# Minibinder design against UPF0122 protein GX981_07435

An aspartate flanked by two tyrosines stands out at the binding site of UPF0122 protein GX981_07435, from Bacillota. It sits in a short loop, next to helices that expose both acidic and hydrophobic side chains. The binder is a 64-residue minibinder with three helices. All structures and binding outcomes described here are computational predictions, with no measurement behind them.

Target sequence: MVEKIVEIGILFDFYGKLLTDRQYLAMELYYIYDYSLAEIGEELNISRQAVYDLIKRSEQKLYELEDTLNLVGKFNLNKKEIEKIAIVVEEIENEAKSVENRKIIERTKDLRELIRKIIENS

Starting binder: SRRRERRAFFRIALAIIRKLLFKGKTEEATALFRQVSEEFRDDDDEAFRFFREAVFQIFEFFLN

Backbone model:
């Protein structure tokens, strides 16, 4: 599922530097470079199970940091930046109409409505 | 393998876009997303579709 990769990626952006070098590398190889646990184990000279434990501890640490510091939860874009995103979403929607990609059209419609609500309520 | 390399390319692009957005460099983030989307527009590749969906999820995060 895309959702976990996105969620962990965001946490990794905010807190990755607070991980140990070994945790950082394992997480980068796994989530960004799509290495298997076995491949990471070869890279770090540890067992596949040790890699699994290392990744799970690293994930837990990222969530604990967010629970404590709330840097992701406090992050906001201003209205000007939201409007820039809206322009790109509109461009992608227009491109999808010319190719009749209905999944993209539905997804961009949802995003446009969410953007509209935020701008109107700000 | 070429399949993993393709997935890594899109994951790296995703990570760059995500980091640019969090730095407030929204024009650069959207320009990169547009550039990648145009380059692979006619590509019915699973990794590219995954990339697009992941960028939309990041946009939703910033909007919620």
């Amino acid at each position: 599922m895309v959702e976990k990769i996105v969620e962990i990626g965001i946490l990794f952006d905010f807190y990755g530097k607070l991980l140990t070098d070994r945790q950082y590398l394992a997480m980068e190889l796994y989530y960004i470079y799509d290495y298997s646990l076995a491949e990471i184990g070869e890279e770090l000279n540890i067992s596949r199970q040790a890699v699994y434990d290392l990744i799970k501890r690293s994930e837990q640490k990222l969530y604990e940091l967010e629970d404590t510091l709330n840097l992701v939860g406090k992050f906001n874009l201003n209205k000007k930046e939201i409007e820039k995103i809206a322009i790109v979403v509109e461009e992608i929607e227009n491109e999808a109409k010319s190719v009749e990609n209905r999944k993209i059209i539905e997804r961009t419609k949802d995003l446009r409505e969410l953007i509209r609500k935020i701008i109107e309520n700000s | 393998s070429r399949r993993r390399e393709r997935r890594a390319f899109f994951r790296i692009a995703l990570a760059i876009i995500r980091k640019l957005l969090f730095k407030g460099k929204t024009e650069e983030a959207t320009a990169l997303f547009r550039q990648v989307s145009e380059e692979f527009r006619d590509d019915d590749d699973e990794a590219f579709r995954f990339f697009r969906e992941a960028v939309f999820q990041i946009f939703e995060f910033f909007l919620n």

In the starting model, binder helix 1 presents arginines to target D13, D34 and E39. Helix 3 lies against the target's N-terminal helix and, together with helix 2, also meets its C-terminal region. Each step makes one or more replacements in the incumbent, the best design so far, and is compared with it.

## Step 1: L63->Y

The L63->Y mutant looks like a setback in the prediction, so the starting design remains the incumbent. L63, at the end of binder helix 3, nestles among target I82, L114, I115 and I118. With tyrosine there, the binder cannot be placed reliably on the target. A larger ring with a polar tip probably fits this aliphatic patch poorly.

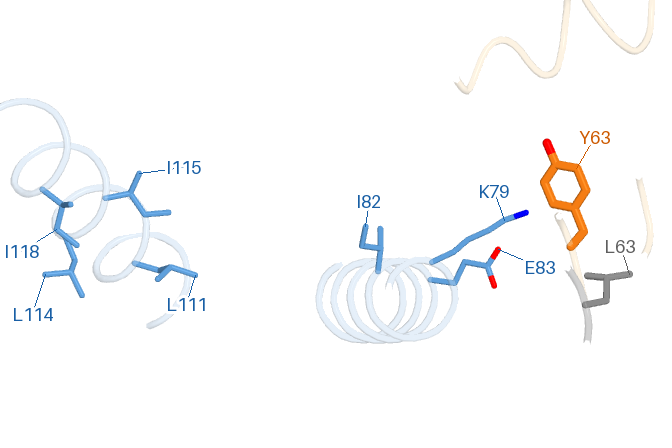
L63->Y with target residues including I82, L114, I115 and I118, showing the old side chain in gray, the new one in orange and the target's residues in blue. Only one of the repeated predictions is pictured each time, with dashes for its possible hydrogen bonds; only those that persist from model to model count as bonds in the text.

## Step 2: I12->V + R18->E

Following I12->V + R18->E, the complex is predicted to be far less stable, and the pair is dropped. On binder helix 1, I12 rests on target Y33. Binder R18 forms a salt bridge with target D13, hydrogen-bonds to the backbone of target G9 and lies against target I10. The variant has no dependable binding geometry. Glutamate would plausibly repel the aspartate and valine would reach less far toward the tyrosine, but their effects cannot be separated.

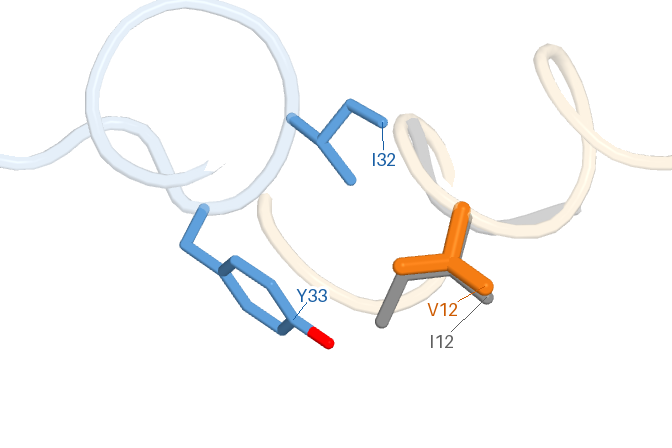
I12->V beside target I32 and Y33, with the variant laid onto the earlier design's pose.

## Step 3: R4->K

The predicted affinity with R4->K roughly equals that of the incumbent, which stays. R4, near the start of binder helix 1, touches target D34 and pairs with target E39. Lysine keeps only the salt bridge, while binder A8 loses target Y33 and binder R11 loses target I32. In this background, retaining the positive charge appears to be enough.

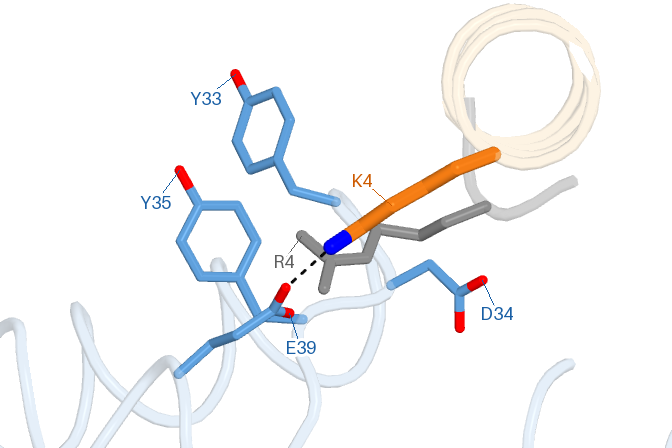
R4->K with target Y33, D34, Y35 and E39.

## Step 4: A8->R

Honestly, the A8->R mutant looks like an improvement in the model, and it becomes the incumbent. Alanine at this helix 1 position reaches only target Y33. Arginine lies against target Y33 and Y35, hydrogen-bonds to the backbone of the former and makes a salt bridge with target E39. Smaller contacts come and go elsewhere, with binder R4 leaving target D34. A long, positive side chain seems well matched to this acidic, aromatic stretch.

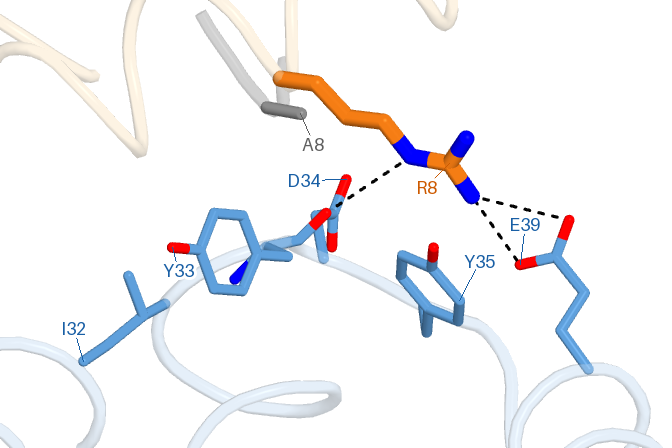
A8->R with target I32, Y33, D34, Y35 and E39.

## Step 5: R4->K

Following R4->K, now alongside binder R8, the modelled complex is much less stable, and the replacement is not kept. Both side chains pair with target E39, so the local contacts do not explain the drop. Farther away, binder K19 loses target D13, binder T26 and E27 lose target K84, and binder E53 gains target V2. The contrast with step 3 suggests that even a conservative replacement depends on its background.

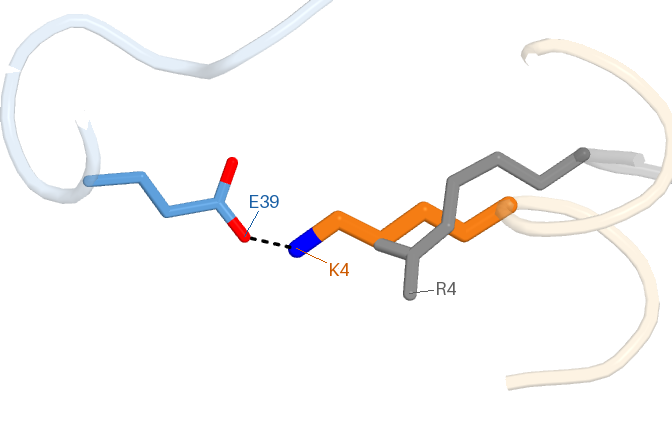
R4->K with target E39.

## Step 6: A15->S

The computed affinity with A15->S trails that of the incumbent, so alanine stays. Either residue at this helix 1 position touches target I32, but the variant loses contacts elsewhere, including that between binder F22 and target I10. A hydroxyl may be unwelcome against isoleucine, and serine also favors helices less than alanine does.

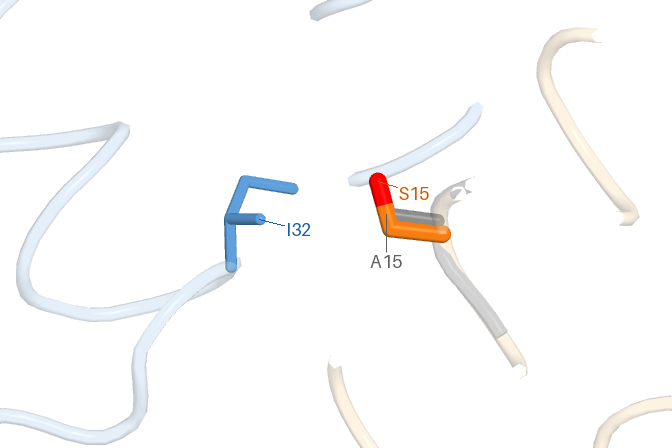
A15->S with target I32.

## Step 7: L14->F

The L14->F mutant looks like a large step backward in predicted binding and is discarded. L14 in binder helix 1 has no persistent contact with the target, whereas phenylalanine reaches target V6. The binder shifts and picks up other contacts, including a hydrogen bond from its R8 to the backbone of target D34. However, binder R18 and F22 both come off target I10, and binder K19 leaves target D13. The added bulk may disturb the seating of the helix more than the new contacts repay.

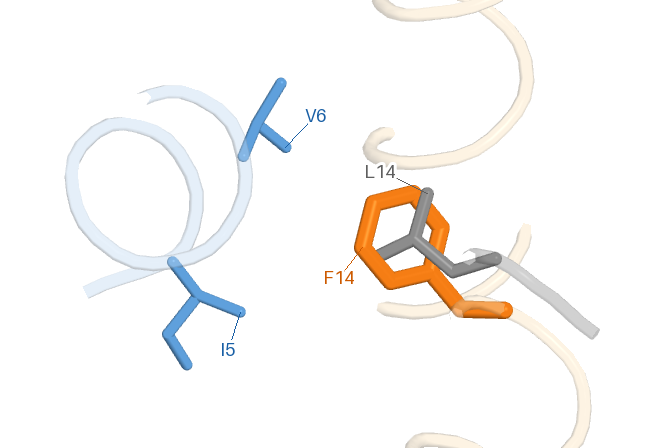
L14->F with target I5 and V6.

## Step 8: N64->M

Following N64->M, the complex is predicted to be less stable, and the incumbent stands. N64, the binder's last residue, only grazes target L114, and methionine merely brushes target L114 and I118. Binder F59 gains target L111, while binder E27 loses target K84. These small changes offer no clear explanation, though a mostly exposed methionine would have little to contribute.

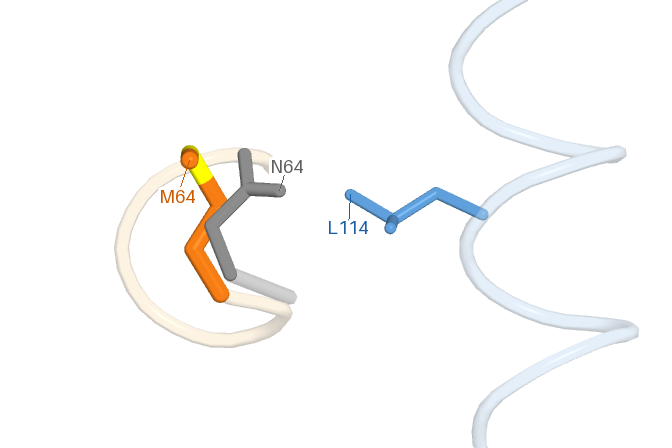
N64->M with target L114.

## Step 9: F22->D + F62->M

The affinity expected from F22->D + F62->M falls far below that of the incumbent, and neither replacement is carried forward. F22 in binder helix 1 covers target I10, F14 and F75, while F62 in binder helix 3 meets target F75 and L77. No trustworthy arrangement emerges for the variant. Aspartate would bring a negative charge to a hydrophobic patch near target D13, and methionine gives up an aromatic face. Either or both could be responsible.

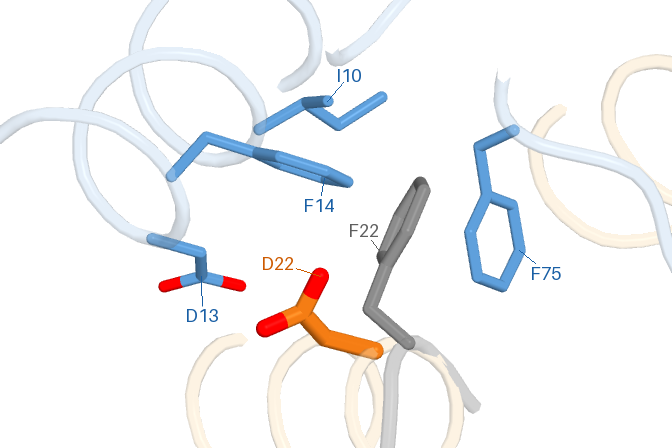
F22->D with target I10, D13, F14 and F75, the variant superimposed on the earlier design's pose.

## Step 10: F56->M

Honestly, the F56->M mutant looks like a step backward in the model, so phenylalanine remains. F56 in binder helix 3 sits against target I92, R107, T108 and L111. Methionine trades target R107 for V89 and keeps the rest, while binder F59 loses target V89 and binder T30 loses target I85. The rigid ring may support the surrounding packing better than a flexible chain.

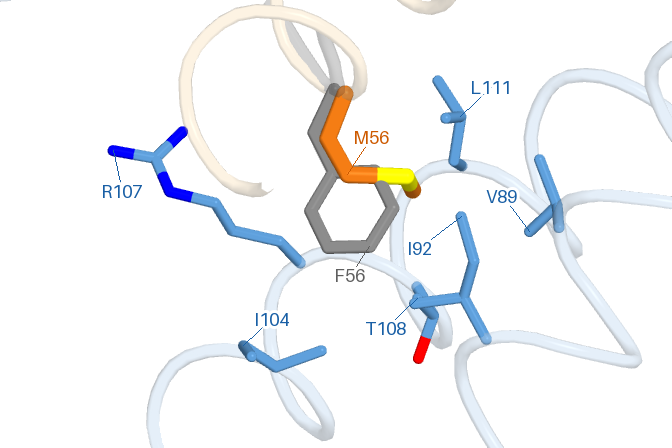
F56->M with target V89, I92, I104, R107, T108 and L111.

## Step 11: R4->K + F62->Y

Following R4->K + F62->Y, the predicted complex is more stable, and both replacements enter the incumbent. Binder K4 preserves the salt bridge with target E39. Binder Y62 stays on target F75, leaves target L77 and gains a backbone hydrogen bond with target K79. The binder also repositions: its F61 gains target F75, its F22 moves from target I10 and F75 toward D13, and its K19 leaves that aspartate.

R4->K alone fares much worse on this same incumbent in step 5, so the tyrosine accounts for the difference, at least when lysine is present. It may act through the new seating, since no bond from its hydroxyl is evident.

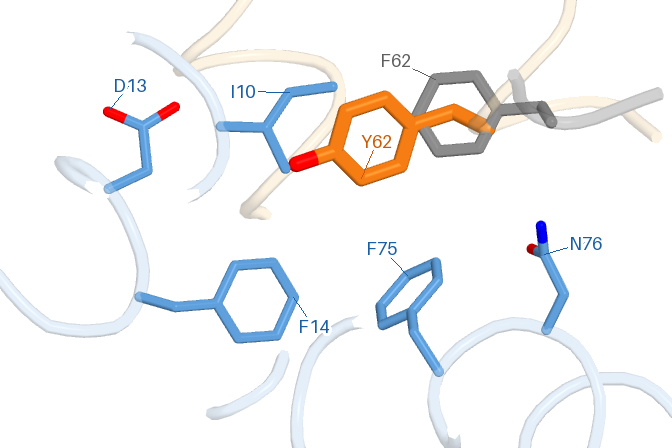
F62->Y with target I10, D13, F14, F75 and N76, the old binder laid onto the new pose.

## Step 12: R7->T + A54->M

The modelled affinity with R7->T + A54->M trails that of the incumbent, and the pair is set aside. R7 in binder helix 1 forms a salt bridge with target D34, which threonine hardly reaches. In binder helix 3, A54 skims target V2 and V6, whereas methionine presses against target E3, I5 and V6. Binder F50 meanwhile loses target V2. The lost charge pair may outweigh the added packing, or methionine may crowd its neighbors.

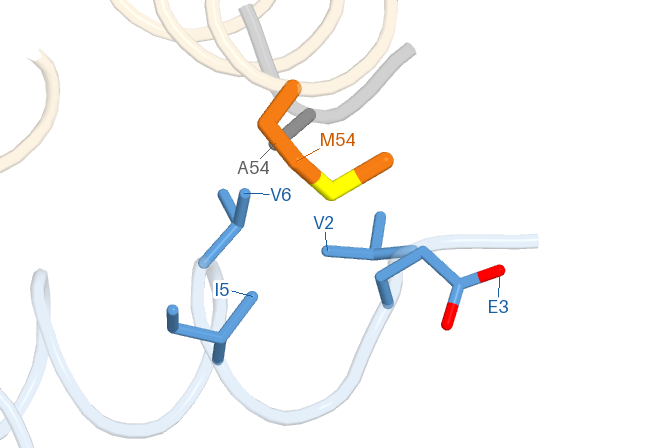
A54->M with target V2, E3, I5 and V6.

## Step 13: R11->F

The R11->F mutant looks like a major loss of predicted binding, and arginine is retained. R11 in binder helix 1 lies against target D34 and forms a salt bridge with it. Phenylalanine touches target I5 and D34 but cannot pair with the charge, and binder R8 moves its packing from target Y35 to D34. Covering a carboxylate with a nonpolar ring while removing its partner is the likely cost.

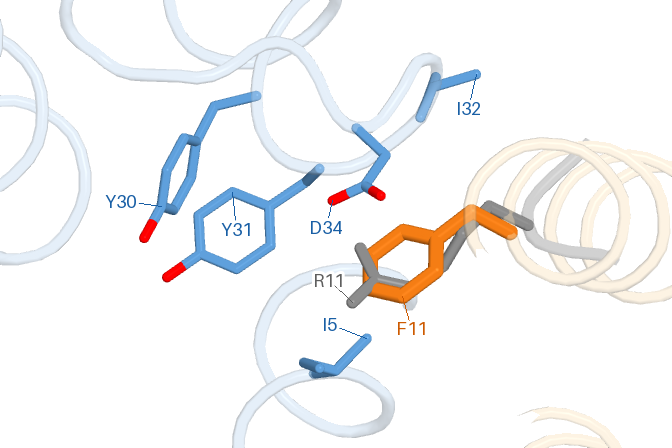
R11->F with target I5, Y30, Y31, I32 and D34.

## Step 14: R8->K

Following R8->K, the computed complex is about equally stable, so the incumbent keeps arginine. Lysine rests on target D34 and gives up arginine's contacts with target Y33, Y35 and E39, including the hydrogen bond and salt bridge. This tempers the reading of step 4. Length and positive charge near the acidic loop may matter more than those particular bonds.

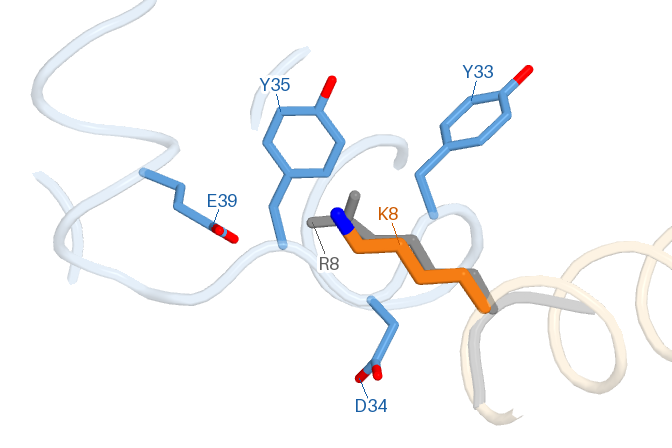
R8->K with target Y33, D34, Y35 and E39.

## Step 15: F50->Y

The predicted affinity with F50->Y falls short of the incumbent's, and the replacement is dropped. F50 in binder helix 3 contacts target V2 and I5, while tyrosine holds only the valine. The added hydroxyl probably keeps the ring from settling as well on this nonpolar surface.

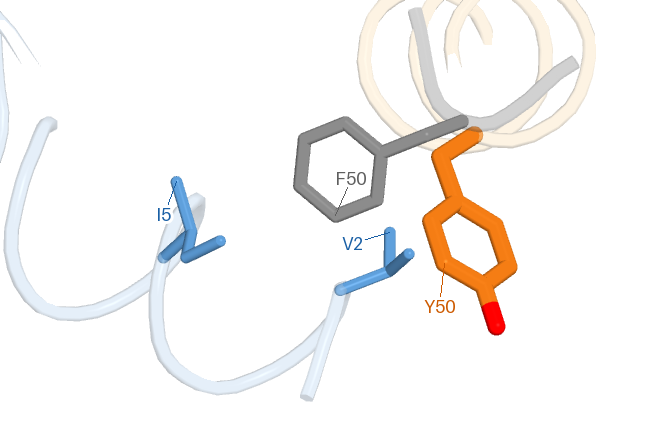
F50->Y with target V2 and I5.

## Step 16: I16->Q

The I16->Q mutant looks like an improvement in the prediction and becomes the incumbent. Neither residue at this helix 1 position makes lasting contact with the target, so the interface does not explain the gain. Glutamine is polar and comfortable in helices, and it may benefit the binder's own structure.

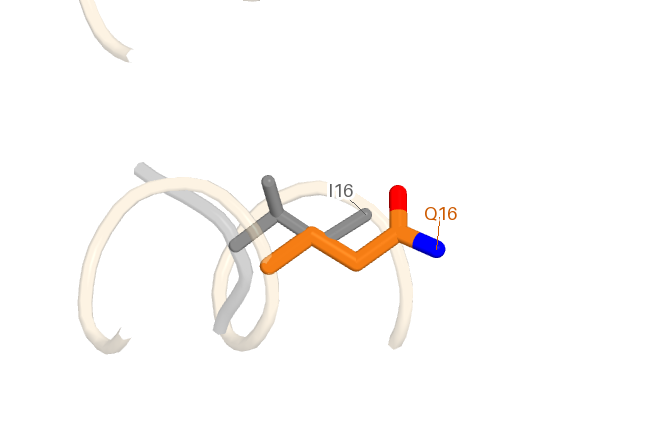
I16->Q, with no target residue close enough to be drawn.

## The resulting design

The best design carries R4->K + A8->R + I16->Q + F62->Y. It is predicted to bind far better than the starting design, and its interface is modelled with confidence.

Final binder: SRRKERRRFFRIALAQIRKLLFKGKTEEATALFRQVSEEFRDDDDEAFRFFREAVFQIFEFYLN

Binder helices 1 and 3 form this interface. The starting contacts with the target's C-terminal region, from E81 onward, are absent, so steps 1, 8 and 10 describe packing that the final model does not use.

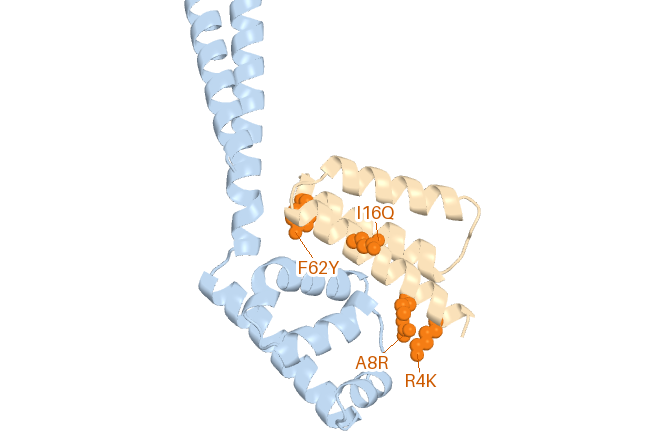
The whole final complex, with the target in pale blue, the binder in pale orange and the side chains that differ from the start as orange spheres.

## What this target wants from a binder

The predictions favor long, positive side chains along binder helix 1. Binder R7 and R11 pair with target D34, binder K4 and R8 with target E39, and binder R18 with target D13. Lysine serves about as well at position 8, while its effect at position 4 depends on the background. Between the charges, binder I12 and A15 give nonpolar cover to target Y33 and I32. Away from the interface, glutamine is preferred to isoleucine at binder position 16.

Aromatic rings carry much of the rest. Binder F22 meets target F14, binder F50 meets target M1, V2 and I5, and binder F61 and Y62 gather around target F75. Binder Q57 and I58 add packing against target V6.

The predictions disfavor a nonpolar ring at binder position 11, extra bulk at 14, and hydroxyls at 15 or 50. Variants with an acid at binder position 18 or 22, or without R7, also fare worse, although each carries a second replacement. Extra contacts alone are a poor guide to predicted binding, especially when they come at the expense of a salt bridge with target D34.